Fitting a nanobody to the helices of a pilus assembly protein

How do you grip a surface where charged side chains sit right beside greasy ones? That is the problem at this site on a pilus assembly protein from Acidobacteriota. Its helices display acids, bases, tyrosines and small hydrophobic residues, with loops at the edges. Covering the nonpolar parts sheds water favorably, but burying a charge without a partner is costly.

The target sequence: MEFLLSIMTVMFVLFWMWEGTMVVYTYSVLSDSAKEGVRYAMVHGPGNSNCSGPAPSTSSACPDPSADNVAAVVKDYAGYSFHNLSAMQVAVSYPDSTNAASNRVRVVVNYDFVPYIKLPWNPPHLKAVADGRVVN

The starting nanobody: QVQLQESGGGLVQPGGSLRLSCAASGSTSGISYMGWYRQAPGKQRELVAAIYGGYGIDYADSVKGRFTISRDNAKNTVYLQMNSLKPEDTAVYYCTALDRRDYRFYWGQGTQVTVSS

A model of the two together, with the target as the first chain:
Amino acid sequence: MEFLLSIMTVMFVLFWMWEGTMVVYTYSVLSDSAKEGVRYAMVHGPGNSNCSGPAPSTSSACPDPSADNVAAVVKDYAGYSFHNLSAMQVAVSYPDSTNAASNRVRVVVNYDFVPYIKLPWNPPHLKAVADGRVVN
Amino acid sequence: QVQLQESGGGLVQPGGSLRLSCAASGSTSGISYMGWYRQAPGKQRELVAAIYGGYGIDYADSVKGRFTISRDNAKNTVYLQMNSLKPEDTAVYYCTALDRRDYRFYWGQGTQVTVSS
């Protein structure tokens, strides 16, 4: 009796520590990916011929007006850690309406975490946000 | 500098199959992302499928289960197997690649895929 309870207790603790480590690792990858996307967007403003995002002038629209290249950078970074990127939703926004210099860029990454061991709890929805300002 | 060359496009009947290839040449050591976009006349360019740096893969919902992307890393070539083609799949398909060393996106010239009876 006591031996079985001790083993079950030890296994329970190890299980929770392992799951918690996986959640933290996943969040760290998402956070780093969002930051990488922001770094790309910061230097691809209207002063760059390969710019991303909504340009301030309609006569100088960027080749990537919807910022698809920013999202691709985020997923490319995460692709070294995750095989199924379909669970990863990347949203790129420009809160100041354009990608002009000094305007904000925000990258939001949502990920539907699938626990390695099935639990009676709903799996966590992980969200990472990175902000930056366009440099050029 | 990287150059992308697409091949495999053409005319096919509904329900048919095509296999697109995109080969990267030049300074390809930094290529991490390769993928396919398509653009139908009068519509915005949309992602079809992409394979990212490691083994991460992404598909558009409209092609999931019908198209398969694969990559030969030794040749820096990406393949798009398109099965059960529909008239809605008619578009110019573009290959794209990202060089991670300089964060430069490269695009191919495009290959026409037409699905009609």
């Amino acid at each position: 009796m006591e031996f079985l309870l001790s083993i079950m207790t030890v296994m329970f603790v190890l299980f929770w520590m392992w799951e918690g480590t996986m959640v933290v690792y996943t969040y760290s990858v998402l956070s780093d990916s969002a930051k990488e996307g922001v770094r790309y967007a910061m230097v691809h403003g209207p002063g760059n011929s390969n710019c991303s995002g909504p340009a301030p002038s309609t006569s100088s629209a960027c080749p990537d007006p919807s910022a698809d290249n920013v999202a691709a950078v985020v997923k490319d970074y995460a692709g070294y850690s995750f095989h199924n990127l379909s669970a990863m939703q990347v949203a790129v926004s420009y809160p100041d309406s354009t990608n002009a210099a000094s305007n904000r860029v925000r990258v939001v990454v949502n990920y539907d975490f699938v626990p390695y061991i099935k639990l009676p709890w709903n799996p966590p929805h992980l969200k990472a946000v990175a902000d930056g300002r366009v440099v050029n | 500098q990287v150059q992308l060359q697409e091949s495999g496009g053409g005319l096919v009947q509904p329900g048919g199959s095509l296999r697109l290839s995109c080969a990267a040449s030049g300074s390809t050591s930094g290529i991490s992302y390769m993928g396919w976009y398509r653009q139908a006349p009068g519509k915005q360019r949309e992602l079809v499928a992409a394979i990212y740096g490691g083994y991460g893969i992404d598909y558009a919902d409209s092609v999931k289960g019908r198209f398969t992307i694969s990559r030969d890393n030794a040749k820096n070539t990406v393949y798009l197997q398109m099965n059960s083609l529909k008239p809605e799949d008619t578009a110019v398909y573009y290959c794209t690649a990202l060089d991670r060393r300089d964060y430069r996106f490269y695009w191919g010239q495009g290959t026409q895929v037409t699905v009609s009876s």

Residues are numbered sequentially along each chain, without an antibody numbering scheme. Every structure here is computed, and every effect comes from a model's assessment of the interface, with nothing measured. Each variant edits the best design so far, which we call the incumbent.

Variant 1. With Y59F in CDR2 and R104M in CDR3, predicted binding is about the same. The binder's Y59 has no steady contact, and phenylalanine only grazes target S86. Methionine rests against target N50, which arginine just brushed. Both positions look peripheral, and we keep the starting design.

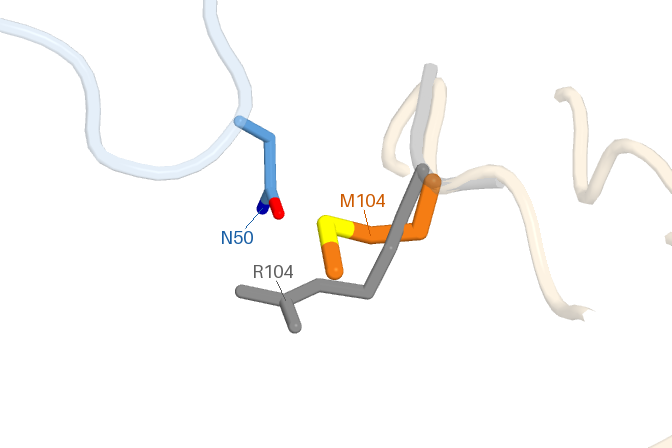
R104M beside target N50, with the old side chain gray, the new one orange and target residues blue. In every panel, a dashed line is a polar contact in that particular model; the discussion ignores those that don't recur across predictions.

Variant 2. G56P, in CDR2, gives a better predicted binder and becomes the incumbent. Glycine skims target H83 and L85, and proline merely skims S86, but the neighbors rearrange. Binder I57 now lies against target K75 and L85, and binder Y52 trades K75 for G79, although S32 and G53 lose hydrogen bonds to target D76. Proline restricts the backbone, so it may help by shaping the loop.

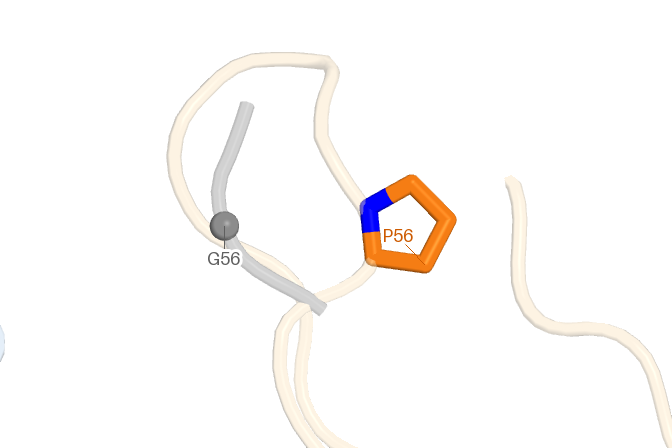
G56P, with the old binder laid onto the new pose and no target residue close enough to draw.

Variant 3. Y33G, in CDR1, is predicted to bind worse. Tyrosine covers target A72 and D76, whereas glycine scarcely reaches D76. Binder Y52 moves onto A72 and gives up target G79 and L85. The likely cost is a gap against the helix, and we drop the edit.

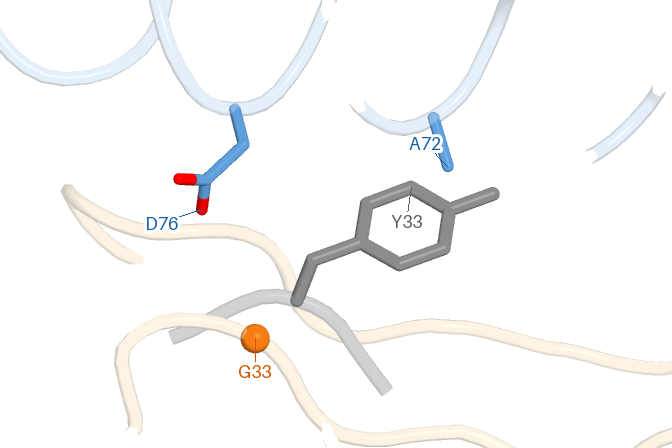
Y33G with target A72 and D76.

Variant 4. Y33L, Y52F, D58E and L98F together make a better predicted binder, and all four carry forward. At 33, 52 and 58 the partners stay the same, including the salt bridge from 58 to target K75. In CDR3, F98 adds target Y40 to the V73 and D76 that leucine touched, and the binder's framework Y37 gains hydrogen bonds to target N69. The new aromatic contact is an attractive explanation, but this variant cannot divide the credit.

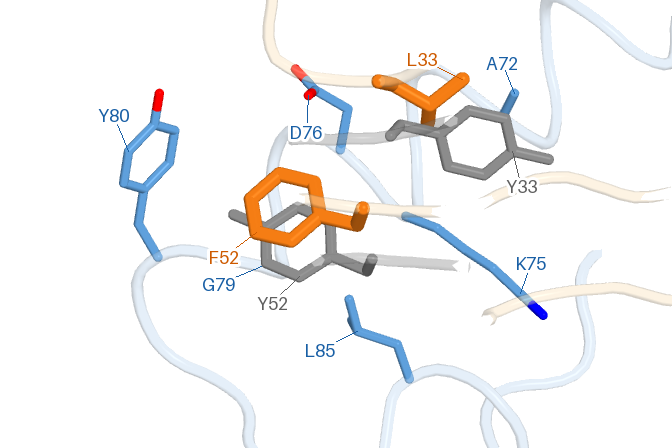
Y52F and Y33L with target A72, K75, D76, G79, Y80 and L85.

Variant 5. Pair L33F with F105Q, and the design is predicted to bind far worse. The model can no longer place it with confidence. In the incumbent, F105 in CDR3 spreads over target Y40, N69, A72 and V73, a patch that polar glutamine probably suits poorly. Either edit could be responsible, and neither stays.

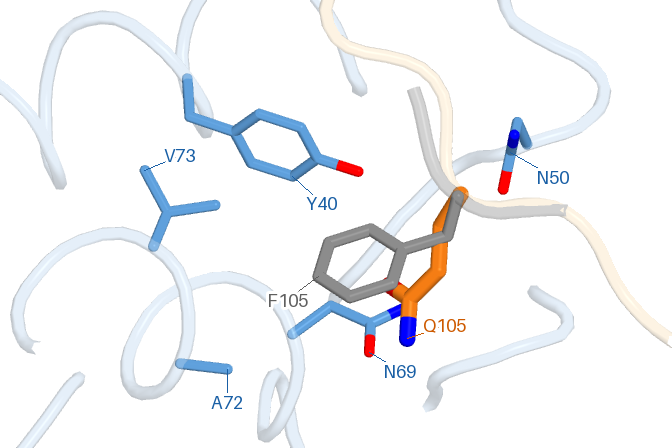
F105Q laid onto the earlier design's pose, with target Y40, N50, N69, A72 and V73.

Variant 6. P56G and F98L, both reversions, yield a far poorer predicted binder. The pose shifts, with G56 only brushing the target around G79 to L85. L98 keeps target D76 but loses Y40 and V73, and binder Y37 lets go of target N69. A looser loop and a smaller side chain may both contribute. The incumbent stands.

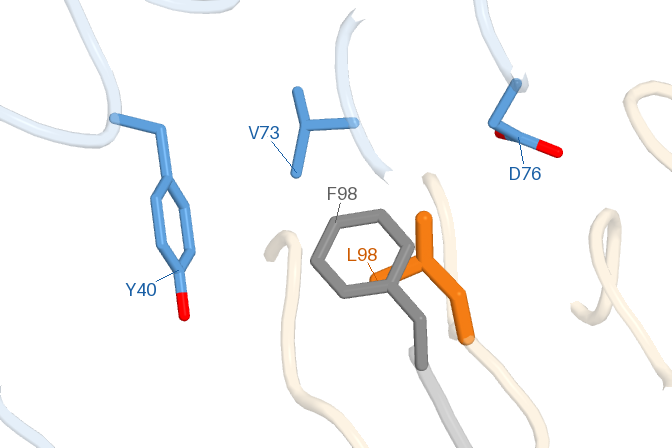
F98L with target Y40, V73 and D76.

Variant 7. L33K is predicted to bind far worse, and no reliable pose emerges. You might expect lysine to pair with target D76. But leucine also covers target A72, and a charge in that close-packed spot would plausibly be hard to satisfy. Leucine stays.

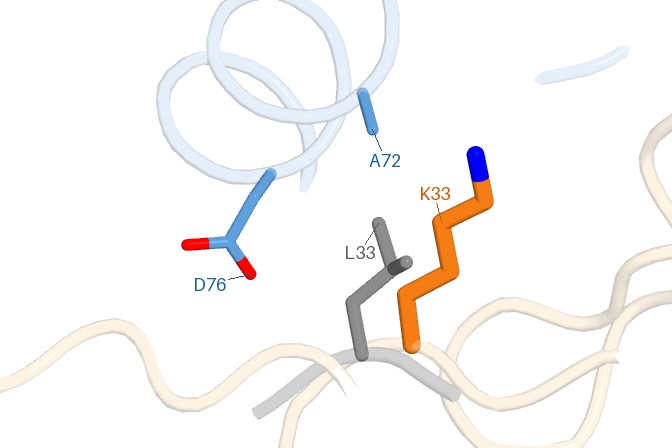
L33K with target A72 and D76.

Variant 8. R100I, in CDR3, makes a far poorer predicted binder, with uncertain placement. The incumbent's arginine forms a salt bridge with target D76, hydrogen bonds to its backbone and to target Y80, and leans on Y80 as well. Isoleucine's side chain can supply none of those polar interactions, which probably explains the result. We keep arginine.

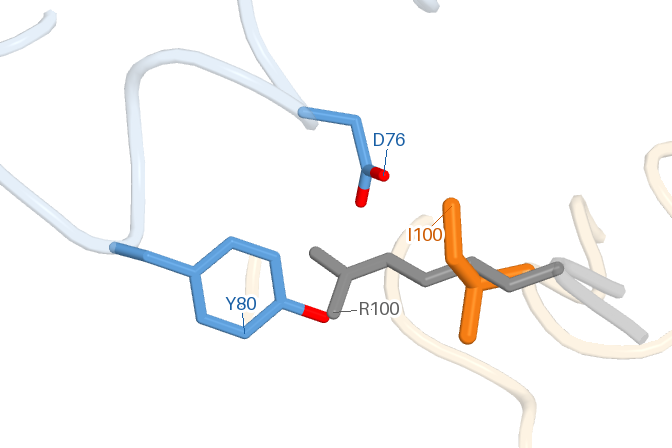
R100I with target D76 and Y80.

Variant 9. F98L alone is predicted to bind far worse. Again leucine holds target D76 while losing Y40 and V73, and the binder's framework loses hydrogen bonds to target D68 and the N69 backbone. Now we have isolated the position: in this incumbent phenylalanine matters, probably because its ring reaches across the hydrophobic patch. It stays.

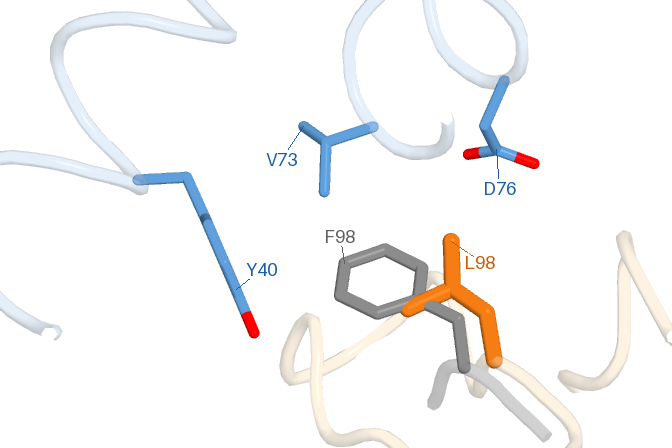
F98L on its own, with target Y40, V73 and D76.

Variant 10. S32R, in CDR1, leaves predicted binding essentially unchanged. Serine's hydrogen bond to target D76 gives way to arginine lying against target Y80, while binder R100 loses its bond to the D76 backbone. The exchange seems to be even, so the incumbent remains.

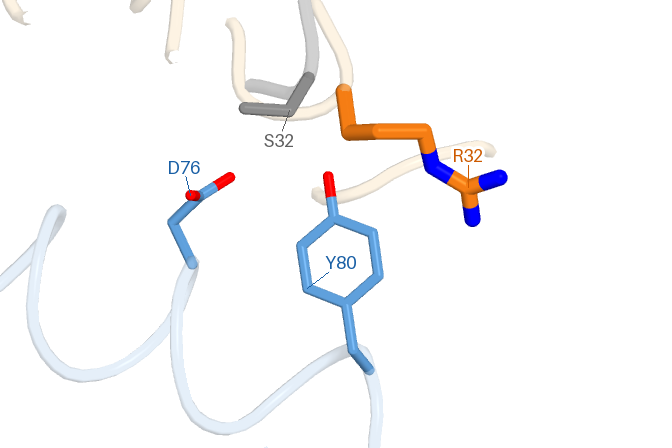
S32R with target D76 and Y80.

Variant 11. Combining F98W and R100Y produces a far poorer predicted binder, without a trustworthy pose. Tryptophan may be too bulky against target Y40 and V73, and tyrosine cannot make the salt bridge to target D76. We cannot separate the two effects, and we keep neither edit.

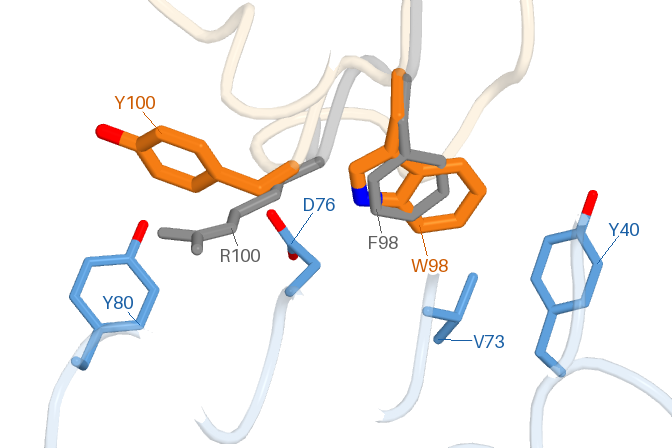
F98W and R100Y laid onto the earlier design's pose, with target Y40, V73, D76 and Y80.

Variant 12. R100F is predicted to bind far worse, and the model again settles on no clear pose. A ring could in principle stack on target Y80, but it offers D76 no charged partner. Taken with isoleucine, this suggests that position 100 needs arginine's charge and hydrogen bonding, so R100 remains.

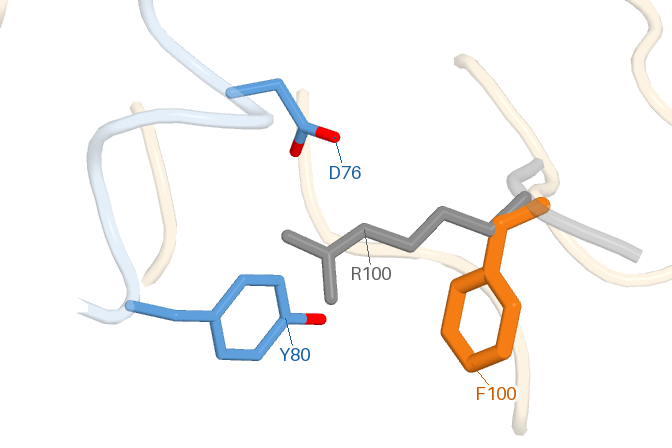
R100F laid onto the earlier design's pose, with target D76 and Y80.

Variant 13. I57L, E58A, F98Y and R104Y add up to a poorer predicted binder. L57 preserves isoleucine's contacts with target K75 and L85, and Y104 settles against target N50. However, A58 forfeits the salt bridge to K75, and Y98 no longer packs against target Y40. Those two losses are the likely suspects, and all four edits are discarded.

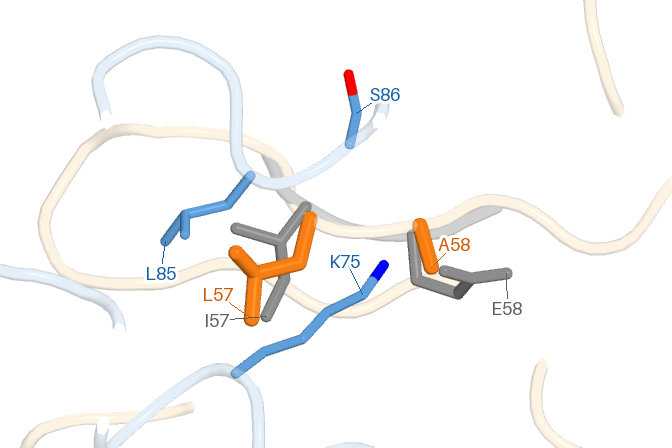
I57L and E58A with target K75, L85 and S86.

Variant 14. With F52Y, I57K, F98L and R100P, the design is predicted to bind far worse. Y52 shifts from target D76, G79 and L85 to A72 and K75, while K57 finds no lasting partner. L98 misses target Y40, and P100 hardly meets D76. Given the earlier single edits, we suspect the CDR3 changes. The incumbent holds.

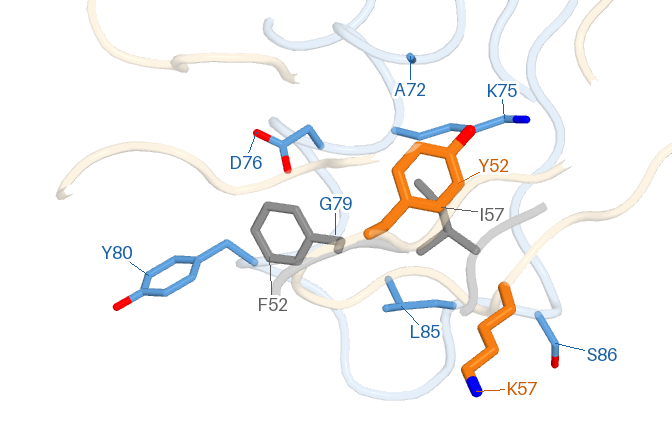
F52Y and I57K with target A72, K75, D76, G79, Y80, L85 and S86.

Variant 15. F52Y and I57K on their own give a better predicted binder, our new incumbent. So the CDR3 pair evidently pulled the previous variant down. Y52 lies against target K75, D76 and L85, while K57 gives up isoleucine's contacts. Binder Y37 loses its bonds to target N69, but the backbones of binder L33 and G53 gain hydrogen bonds to target D76, and G53 also bonds to the Y80 backbone. The loops may sit more snugly, though neither edit can be credited alone.

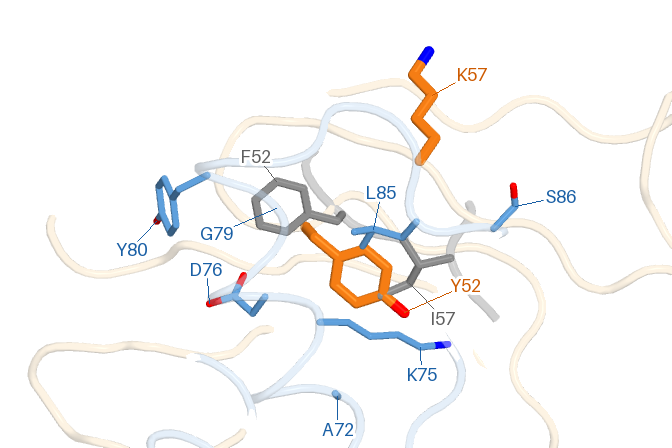
F52Y and I57K as a pair, with target A72, K75, D76, G79, Y80, L85 and S86.

Variant 16. L33F, Y52K, G53R and F98T result in a far poorer predicted binder that cannot be confidently placed. Lysine replaces a ring next to target K75, arginine may crowd the backbone bonds to target D76 and Y80, and threonine offers Y40 and V73 less surface. The cause stays unresolved, and nothing carries forward.

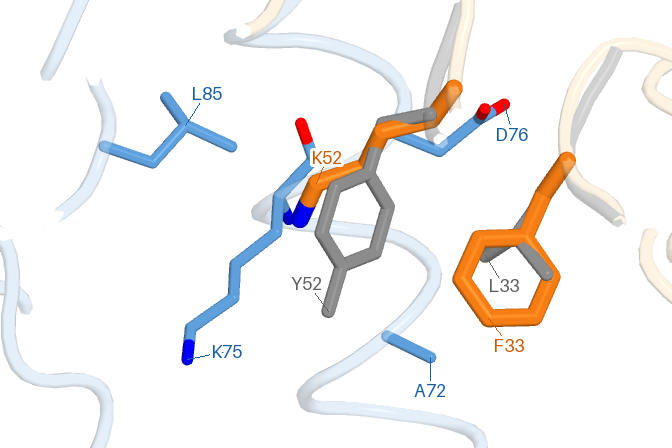
Y52K and L33F laid onto the earlier design's pose, with target A72, K75, D76 and L85.

Variant 17. G54I in CDR2 with Y103I in CDR3 is predicted to bind worse. Where glycine made only glancing contact, I54 gains a backbone bond to target G79 and packs against Y80. But I103 loses tyrosine's hydrogen bonds to target E36 and the Y40 backbone, along with packing against R39 and V43. Binder R100 also loses its salt bridges to target E36 and D76. The losses appear to outweigh the gains, and we keep the incumbent.

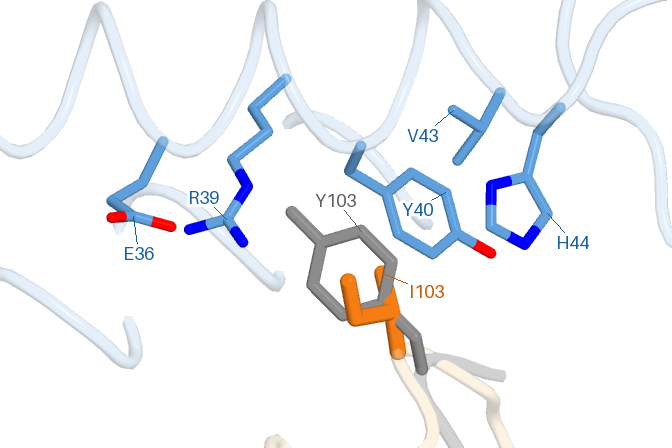
Y103I with target E36, R39, Y40, V43 and H44.

The best design overall is variant 15, which carries Y33L, G56P, I57K, D58E and L98F relative to the start. It is predicted to bind far better than the starting nanobody, with a confidently modelled interface.

Its sequence: QVQLQESGGGLVQPGGSLRLSCAASGSTSGISLMGWYRQAPGKQRELVAAIYGGYPKEYADSVKGRFTISRDNAKNTVYLQMNSLKPEDTAVYYCTAFDRRDYRFYWGQGTQVTVSS

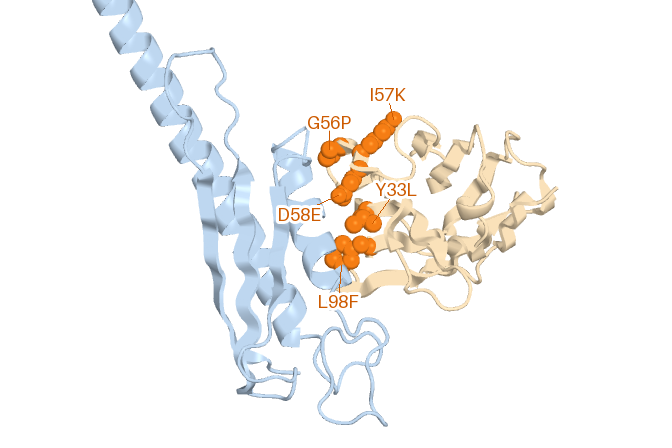
The final complex, target pale blue and binder pale orange, with side chains that differ from the start as orange spheres.

So what does this target want? The predictions favor aromatic cover for its Y40 and V73, most clearly from binder F98. Binder F105 and Y103 extend that cover, although they were only changed alongside other edits. For the target's charges, the modelled interface favors binder R100 bridging E36 and D76, and an acid at 58 facing K75. Against target A72 and D76, binder position 33 does best with an uncharged, space-filling residue such as leucine. In CDR2, the predictions favor proline at 56 and the pairing of Y52 with K57, with G53 bringing its backbone up to the target. They disfavor glycine or lysine at 33, shrinking F98 to leucine, and trading R100 for a hydrophobic residue.